# Shaping a nanobody against a bacterial amidotransferase

The target is the amidotransferase component of para-aminobenzoate synthase from Bacillota, and the sequence shown may be one domain of it. The site spans helices, strands and loops, mixing hydrophobic side chains with polar groups. The binder is a nanobody (VHH) of 114 residues.

Target sequence: MHKLIGITADVFFTPSSVINENHADFVPRDAVNAVLATGGIPVSLPHLPADQVDGLLSRLDGIIFTGGPDIDPTLFGEDPVPALGLTYRPRDLFEVALAQHAVAQHIPILGICRGMQIINVALGGTLYQDLATQYPSDYRIQHHQHAPGNLPTHHVTVSPSALQRAVGAHPFVNSRHHQAIKTPAPGVRVVARANDGVIEGIETPNVNVQGVQWHPENMWAEDPRQRALFQAFVDRLK

Starting nanobody: QVQLVESGGGLVQAGGSLRLSCAASGSISNIFLMGWYRQAPGKQRELVAAILLDGIINYADSVKGRFTLSRDNAKNTVYLQMNSLKPEDTAVYYCNVRAEEGYWGQGTQVTVSS

Modelled complex:
């Protein structure tokens, strides 16, 4: 029986020369293809009201939380800093409910970039709103890289974990973020860090929750370790 | 505006107990998290315990087995029972409620003497 995997949508507000819509939910093609390549059936998850989440979850075997805009810091009680980028609260609230209810129902979830961050917030953690101005370290790496999305640009050290079994102890990964986990949620283990100490990976002991700060969906076609991350996720689904 | 009213802090000897309470005044819709954080001098604020939707409770490893979080849904009040207190538990304890916005209390001091 093929596994049905929800992929959380991003949002856009601007028509293009091809798309005649001014407000739409969309999923990244590379995430769809990662699910297909690993034997799952991808389903796009538009942003629903929180009271619809349980009906949705009754149909899903697993969920991938994708990247996107910044997370609204007022969700964890902080005033926005000047460097905060675009936020979209309806997506944040949907994904908070989705993450909490999925965890309560033991439905495996995988967070990618922003997806890792929103899962952390949903479970009680906090974020640095902007690494460049807030991260307390003498040594800092550029995490919002200008390089092409499929190009790895920095190393991550991964401690013994399900993540390490998939991607190895020292993967070379892409990076496109300026927010990051500050306080991890309780019960969540930090399993990967960049050379400046920024949290790059989390998982729970039962691996029902797993997240990475980089974008494996943009690298898996050329990097078998990033493909193995998606395959391990699909293999955990019931 | 919404205010979080904290109480129950104080001075206690090691091995003792305290019970913190936090009540929300005003209307808060769609609460998805209520909990307690703490901050010792010179340290970052850390999560102690939080209750999520459907009653799932997450505890920091440092307090598991000693602290118990509970909720009175009728009063929108959350309690933290702290037993077997250690000097390392000394901190300002803050209530946090997360909904469409997040709210913090002003903090209550807990001091555990040796």
């Amino acid at each position: 029986m093929h596994k049905l995997i929800g992929i959380t949508a991003d949002v856009f507000f601007t028509p293009s020369s091809v798309i005649n819509e001014n407000h739409a939910d969309f999923v990244p093609r590379d995430a769809v293809n990662a699910v297909l390549a690993t034997g799952g059936i991808p389903v796009s998850l538009p942003h629903l009201p929180a009271d619809q989440v349980d009906g949705l979850l009754s149909r899903l075997d697993g969920i991938i939380f994708t990247g996107g805009p910044d997370i609204d810091p007022t969700l964890f009680g902080e005033d926005p800093v000047p460097a905060l980028g675009l936020t979209y609260r309806p997506r944040d609230l949907f994904e908070v409910a989705l993450a909490q209810h999925a965890v309560a129902q033991h439905i495996p979830i995988l967070g990618i970039c922003r997806g890792m961050q929103i899962i952390n917030v949903a479970l009680g953690g906090t974020l640095y709103q902007d690494l460049a101005t807030q991260y307390p370290s003498d040594y800092r790496i550029q995490h919002h890289q200008h390089a092409p999305g499929n190009l790895p640009t920095h190393h991550v050290t991964v401690s013994p974990s399900a993540l390490q079994r998939a991607v190895g102890a020292h993967p070379f990964v892409n990076s496109r973020h300026h927010q990051a986990i500050k306080t991890p949620a309780p019960g969540v283990r930090v399993v990967a860090r960049a050379n400046d100490g920024v949290i790059e990976g989390i998982e729970t002991p039962n691996v029902n929750v797993q997240g990475v700060q980089w974008h494996p969906e943009n690298m898996w076609a050329e990097d078998p370790r990033q493909r193995a991350l998606f395959q391990a996720f699909v293999d955990r689904l019931k | 505006q919404v205010q979080l009213v904290e109480s129950g802090g104080g001075l206690v000897q090691a091995g003792g107990s305290l019970r913190l309470s936090c009540a929300a005044s005003g209307s808060i819709s769609n609460i998805f998290l209520m909990g307690w954080y703490r901050q010792a001098p010179g340290k970052q604020r850390e999560l102690v315990a939080a209750i999520l939707l459907d009653g799932i409770i997450n505890y920091a490893d440092s307090v598991k087995g000693r602290f118990t979080l509970s909720r009175d849904n009728a009063k929108n009040t959350v309690y933290l029972q702290m037993n077997s207190l250690k000097p390392e538990d000394t901190a300002v304890y803050y209530c946090n409620v997360r909904a469409e916005e997040g709210y913090w209390g002003q903090g209550t001091q807990v001091t555990v003497s040796s």

Numbering is sequential along each chain and follows no antibody scheme. Every structure and outcome here comes from computer prediction, and none from measurement. Each candidate is built from and compared with the current lead, initially the starting nanobody.

## Candidate 1: p.Phe32His

What happens when histidine replaces phenylalanine in the binder's CDR1?

Result: The candidate scores below the current lead and is dropped. Binder Phe32 rests against target Val96 and Gln100, and its backbone hydrogen-bonds to the latter. With histidine, the nanobody cannot be placed reliably. A smaller, more polar ring probably suits this partly hydrophobic surface less well.

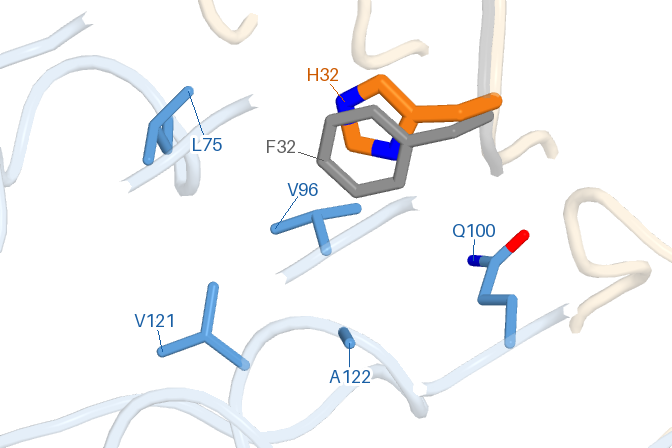
The p.Phe32His variant is laid onto the earlier pose, with the old side chain gray, the new one orange, and target residues including Val96 and Gln100 blue. Only one of the repeated predictions is pictured each time, with dashes for its possible hydrogen bonds; the text counts only contacts that most of the models share.

## Candidate 2: p.Leu52Ser and p.Asn58Glu

How does CDR2 respond to a serine and a glutamate introduced together?

Result: The modelled interface deteriorates sharply, and neither substitution is kept. In the current lead, binder Leu52 lies against target Gln100, and binder Asn58 against target Pro186. The candidate has no dependable pose. Lost hydrophobic bulk or a charge beside proline could be responsible, but the pair cannot be separated.

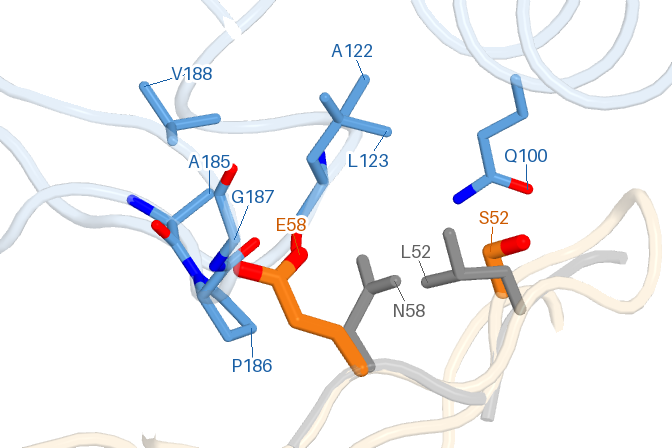
The p.Leu52Ser and p.Asn58Glu substitutions are overlaid on the earlier pose near target Gln100, Leu123 and Pro186.

## Candidate 3: p.Gly102Ala

What does adding a methyl group do at this CDR3 position?

Result: The substitution is computed to be highly unfavorable, so glycine stays. Binder Gly102 hydrogen-bonds to target Thr74, backbone to backbone, whereas the alanine variant finds no convincing placement. Such a close approach may need glycine's small size or the backbone angles it allows.

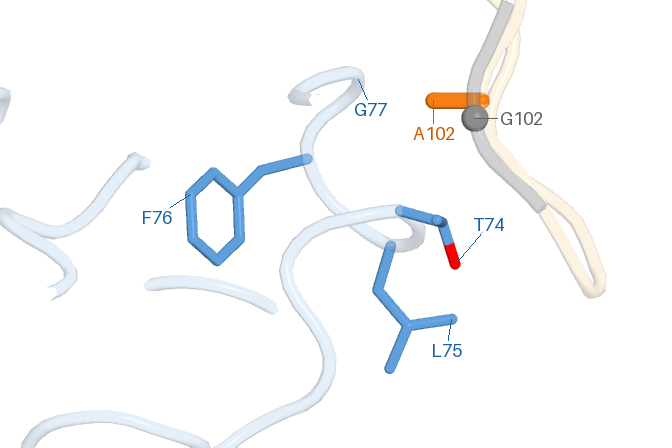
The p.Gly102Ala substitution appears beside target Thr74, Leu75, Phe76 and Gly77.

## Candidate 4: p.Phe32Thr

What if the CDR1 phenylalanine becomes a short, branched threonine?

Result: This candidate scores far below the current lead and is set aside. Its pose is too uncertain to show what replaces the phenylalanine's contacts with target Val96 and Gln100. Together with the milder setback from histidine, this suggests that the position favors a large, mostly nonpolar ring.

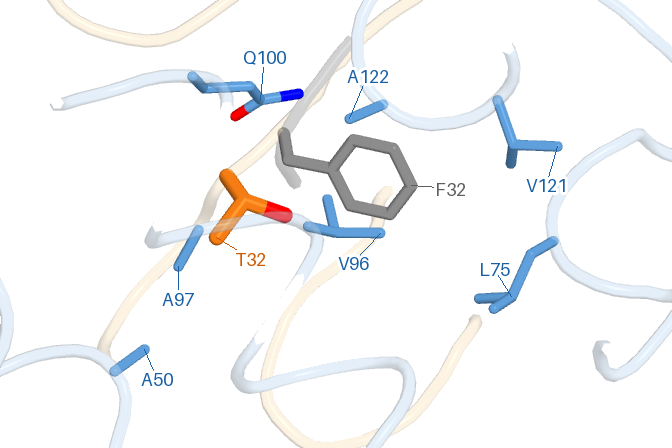
The p.Phe32Thr substitution is shown with target Leu75, Val96, Gln100 and Ala122.

## Candidate 5: p.Asp54Thr

And what does threonine do in place of a CDR2 aspartate?

Result: The modelled interface improves, and this candidate becomes the current lead. Binder Asp54 only grazes target His101 and Ala104, while Thr54 settles against both and against target Gln100. A neutral side chain with a methyl group plausibly lies on this helix more easily than a carboxylate that prefers water. Elsewhere, binder Glu101 gains contact with target Thr74, and binder Phe32 loses its packing against target Gln100.

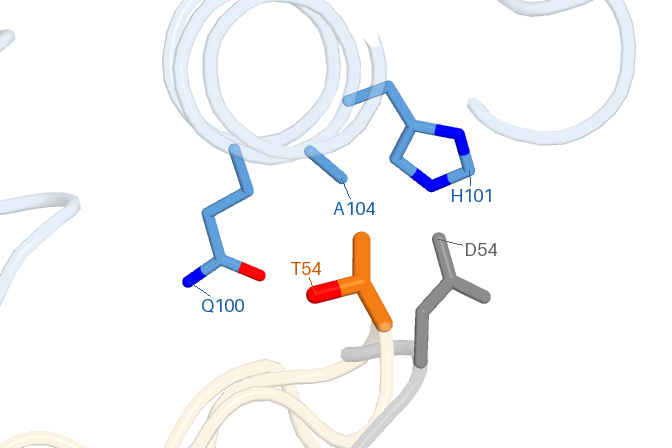
The p.Asp54Thr substitution faces target Gln100, His101 and Ala104.

## Candidate 6: p.Glu101Arg

What follows from reversing a charge in CDR3?

Result: The candidate scores about level with the current lead, so glutamate remains. Binder Glu101 leans on target Thr74, while arginine merely brushes target Thr74, Leu75 and Asp79. No salt bridge to that aspartate appears, which may be why the charge matters little here.

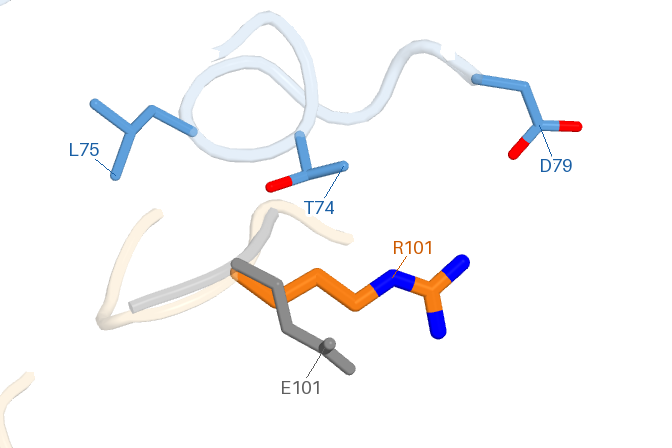
The p.Glu101Arg substitution is drawn with target Thr74, Leu75 and Asp79.

## Candidate 7: p.Phe32Trp and p.Leu52Tyr

How does the site receive larger, aromatic side chains in CDR1 and CDR2?

Result: The modelled interaction gets stronger, and both substitutions join Thr54 in the current lead. Binder Phe32 touches target Leu75 and Val96 at this stage. Trp32 keeps these contacts and the backbone hydrogen bond to target Gln100, and also reaches target Val121 and Ala122. Binder Tyr52 retains leucine's contacts with target Gln100 and Leu123 and adds a hydrogen bond to the Leu123 backbone. Meanwhile, binder Glu100 loses contact with target Leu93.

The broader indole seems to cover more hydrophobic surface, and tyrosine offers a hydroxyl that leucine lacks. Since they arrive together, neither can claim the gain alone.

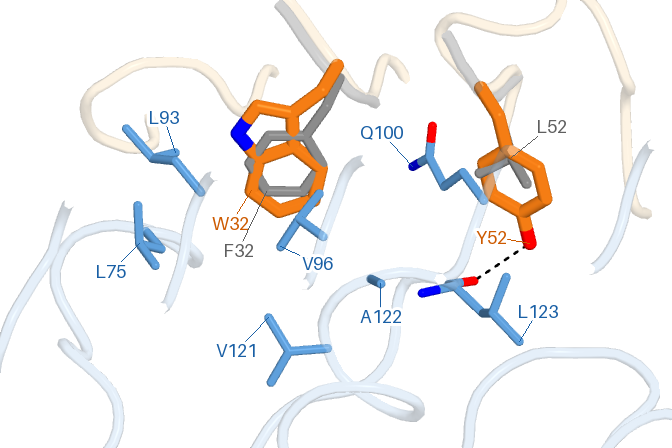
The p.Phe32Trp and p.Leu52Tyr substitutions appear among target Leu75, Val96, Gln100, Val121, Ala122 and Leu123.

## Candidate 8: p.Tyr59Asp

What happens when aspartate replaces a tyrosine toward the end of CDR2?

Result: The modelled interface deteriorates greatly, and tyrosine is retained. Binder Tyr59 makes only glancing contact with target Pro186, yet the aspartate variant has no reliable pose. The contacts do not explain so large an effect, though the ring may support the nanobody's own structure.

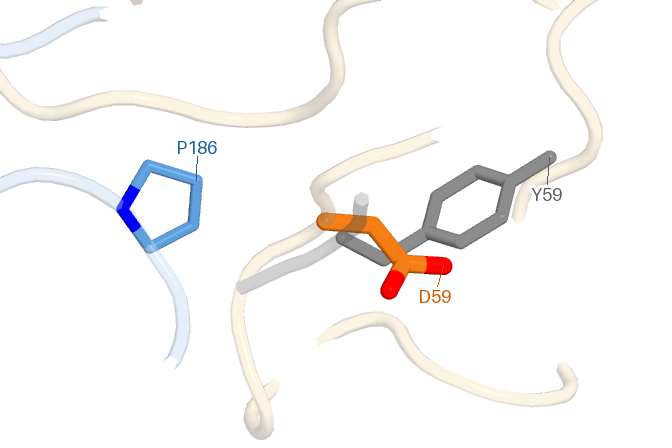
The p.Tyr59Asp variant is superimposed on the earlier pose beside target Pro186.

## Candidate 9: p.Arg98Lys

How does exchanging one positive side chain for another play out in CDR3?

Result: The modelled interaction gets much weaker, so arginine stays. Binder Arg98 lies against target Leu75, Phe76 and Gly124 and hydrogen-bonds to the backbone of target Val121, Gly124 and Gly125. Lysine leaves the nanobody's placement uncertain. Charge alone appears insufficient, since arginine's flat guanidinium spreads hydrogen-bond donors over a span that lysine's amine cannot match.

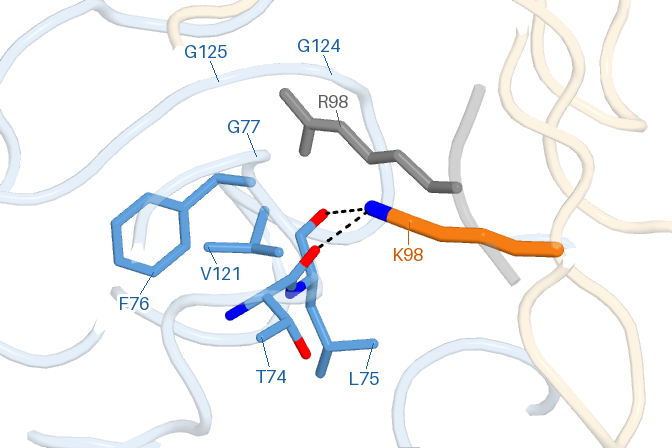
The p.Arg98Lys substitution is shown with target Phe76, Val121, Gly124 and Gly125.

## Candidate 10: p.Leu53Ser

What comes of trading this CDR2 leucine for a small polar residue?

Result: The substitution is computed to be favorable and enters the current lead. Binder Leu53 rests on target Gln100 and His101, with a backbone hydrogen bond to that glutamine. Ser53 gives up the packing, keeps the backbone bond and adds a side-chain hydrogen bond to the same residue. A hydroxyl apparently suits this polar spot better than a hydrocarbon does.

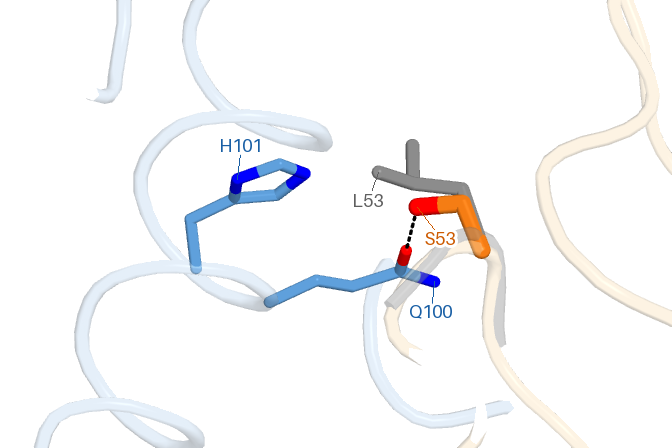
The p.Leu53Ser substitution sits beside target Gln100 and His101.

## Candidate 11: p.Ile56Arg and p.Asn96Asp

What if CDR2 gains a positive charge while CDR3 gains a negative one?

Result: The pair scores far below the current lead and is discarded. Beforehand, binder Ile56 sits against target Ala104, and binder Asn96 skims target Phe76. Afterward, no trustworthy arrangement emerges. Either charge may be poorly accommodated beside a nonpolar partner, but their separate effects are unknown.

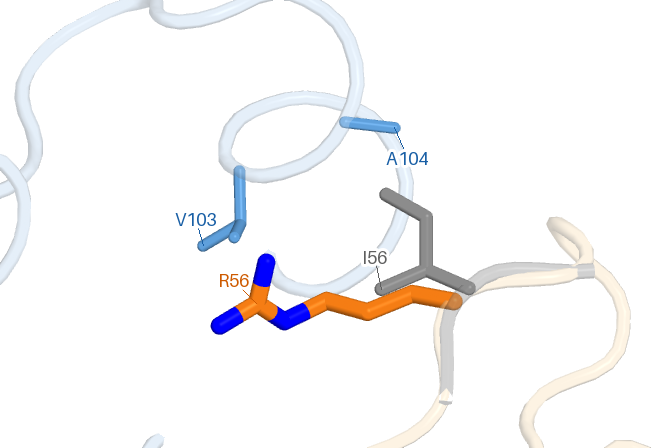
The p.Ile56Arg substitution is overlaid on the earlier pose near target Val103 and Ala104.

## Candidate 12: p.Glu101Arg

How does this charge reversal fare with Trp32, Tyr52 and Ser53 now in the binder?

Result: The candidate scores above the current lead and takes its place. Binder Arg101 lies against target Thr74, as glutamate does, while neighboring binder Glu100 gains a backbone hydrogen bond to target Arg89. The benefit may therefore be indirect, through a small adjustment of CDR3. The same substitution makes little difference in candidate 6, so its effect appears to depend on the surrounding sequence.

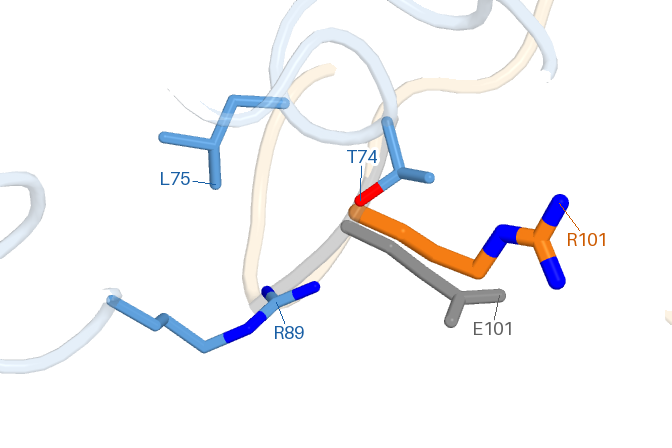
The p.Glu101Arg substitution is drawn with target Thr74, Leu75 and Arg89.

## Candidate 13: p.Arg98Gln

What does a neutral amide do at binder position 98?

Result: The modelled interface deteriorates severely, and the current lead stands. Arginine contacts target Phe76 and bonds to the backbone of target Val121, Gly124 and Gly125, whereas glutamine yields no settled pose. An amide can donate hydrogen bonds, but it probably lacks the reach and geometry needed here.

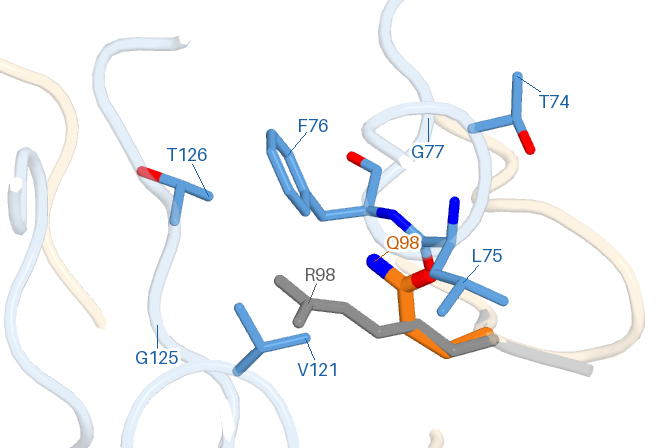
The p.Arg98Gln variant is laid onto the earlier pose near target Phe76, Val121 and Gly125.

## Candidate 14: p.Thr54Asn and p.Gly102Ser

What is the effect of pairing asparagine in CDR2 with serine in CDR3?

Result: The combination is computed to be strongly unfavorable and is not carried forward. Binder Thr54 fits against target Gln100, His101 and Ala104, and binder Gly102 bonds to the backbone of target Thr74. The variant cannot be positioned with confidence. Candidate 3 makes the loss of glycine a suspect, although asparagine may also contribute.

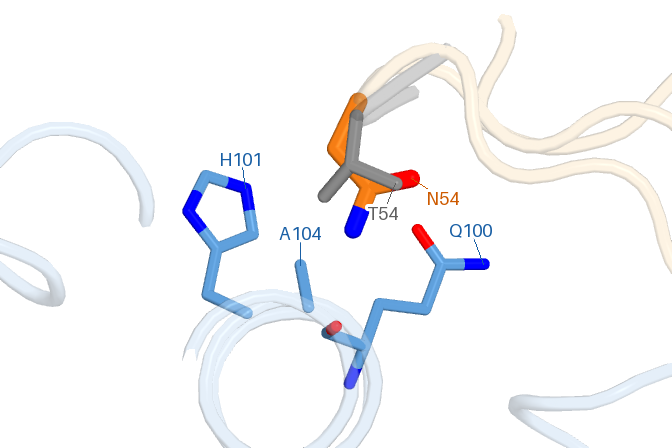
The p.Thr54Asn substitution is superimposed on the earlier pose beside target Gln100, His101 and Ala104.

## Candidate 15: p.Arg98Glu

What happens when binder position 98 carries a negative charge?

Result: The modelled interaction gets far weaker, and arginine is kept. No credible pose replaces the one in which it bonds to target Val121, Gly124 and Gly125. A carboxylate cannot donate hydrogen bonds to backbone carbonyls. As with lysine and glutamine, the likely problem is the missing guanidinium.

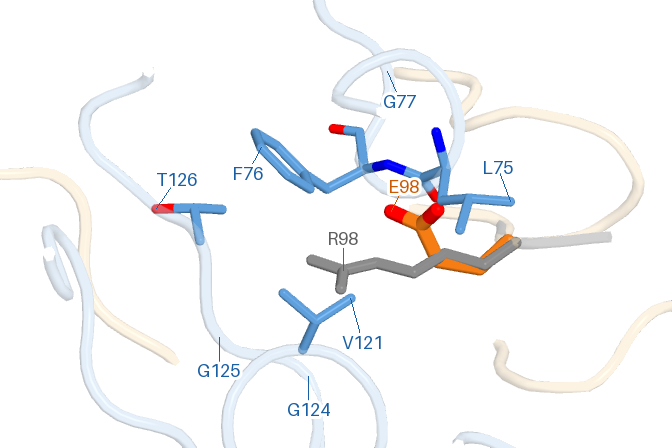
The p.Arg98Glu variant is overlaid on the earlier pose near target Phe76, Val121, Gly124 and Gly125.

## Candidate 16: p.Arg101Thr and p.Gly102Trp

What if one CDR3 side chain shrinks while its neighbor grows?

Result: This candidate scores far below the current lead, which remains unchanged. Binder Arg101 and Gly102 both engage target Thr74, through packing and a backbone hydrogen bond respectively, and the variant's placement is unresolved. Tryptophan may crowd that close approach, but its effect is not isolated from threonine's.

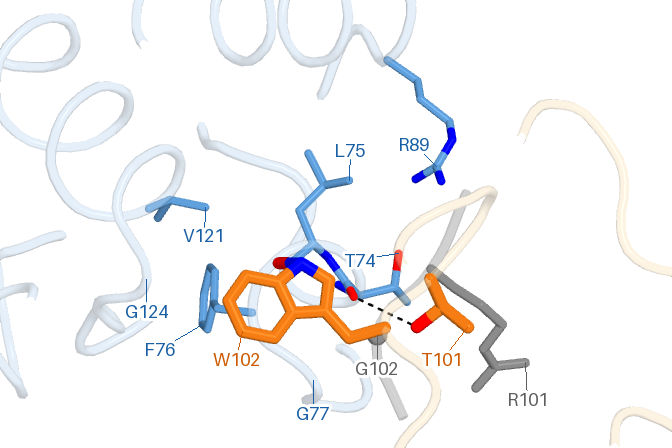
The p.Arg101Thr and p.Gly102Trp substitutions are laid onto the earlier pose near target Thr74, Phe76 and Arg89.

## The final design

The best design overall is candidate 12, which scores far above the starting nanobody. It carries p.Phe32Trp, p.Leu52Tyr, p.Leu53Ser, p.Asp54Thr and p.Glu101Arg.

Final nanobody: QVQLVESGGGLVQAGGSLRLSCAASGSISNIWLMGWYRQAPGKQRELVAAIYSTGIINYADSVKGRFTLSRDNAKNTVYLQMNSLKPEDTAVYYCNVRAERGYWGQGTQVTVSS

Its interface is predicted with confidence and includes a salt bridge from binder Glu100 to target Arg89. The framework participates too. Binder Tyr37 and Trp104 hydrogen-bond to the backbone of target Gly124 and Phe76, respectively, while binder Gln44 and the Arg45 backbone bond to target Tyr128 and Thr183. Binder Leu47 rests on target Gly124 and Pro186, and binder Asp61 forms a salt bridge with target Arg189.

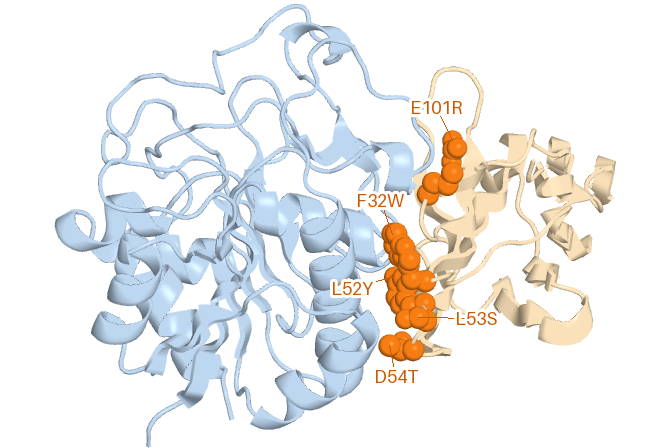
The final complex shows the target in pale blue and the binder in pale orange, with side chains that differ from the start as orange spheres.

## What does this target want from a binder?

The predictions favor a CDR3 that engages the target's backbone, with arginine at binder position 98 reaching target Val121, Gly124 and Gly125, and glycine at binder position 102 meeting target Thr74. Arginine at binder position 101 is favored only in the later sequence context.

Around target Gln100, they favor large aromatics at binder positions 32 and 52, tested as a pair, a small hydrogen-bonding side chain at 53, and a neutral threonine at 54.

They argue against replacing binder Arg98, even with lysine, adding a side chain at 102, placing smaller polar residues at 32, or putting aspartate at 59. Serine at binder position 52 and new charges at 56, 58 and 96 also merit caution, although that evidence comes only from paired substitutions.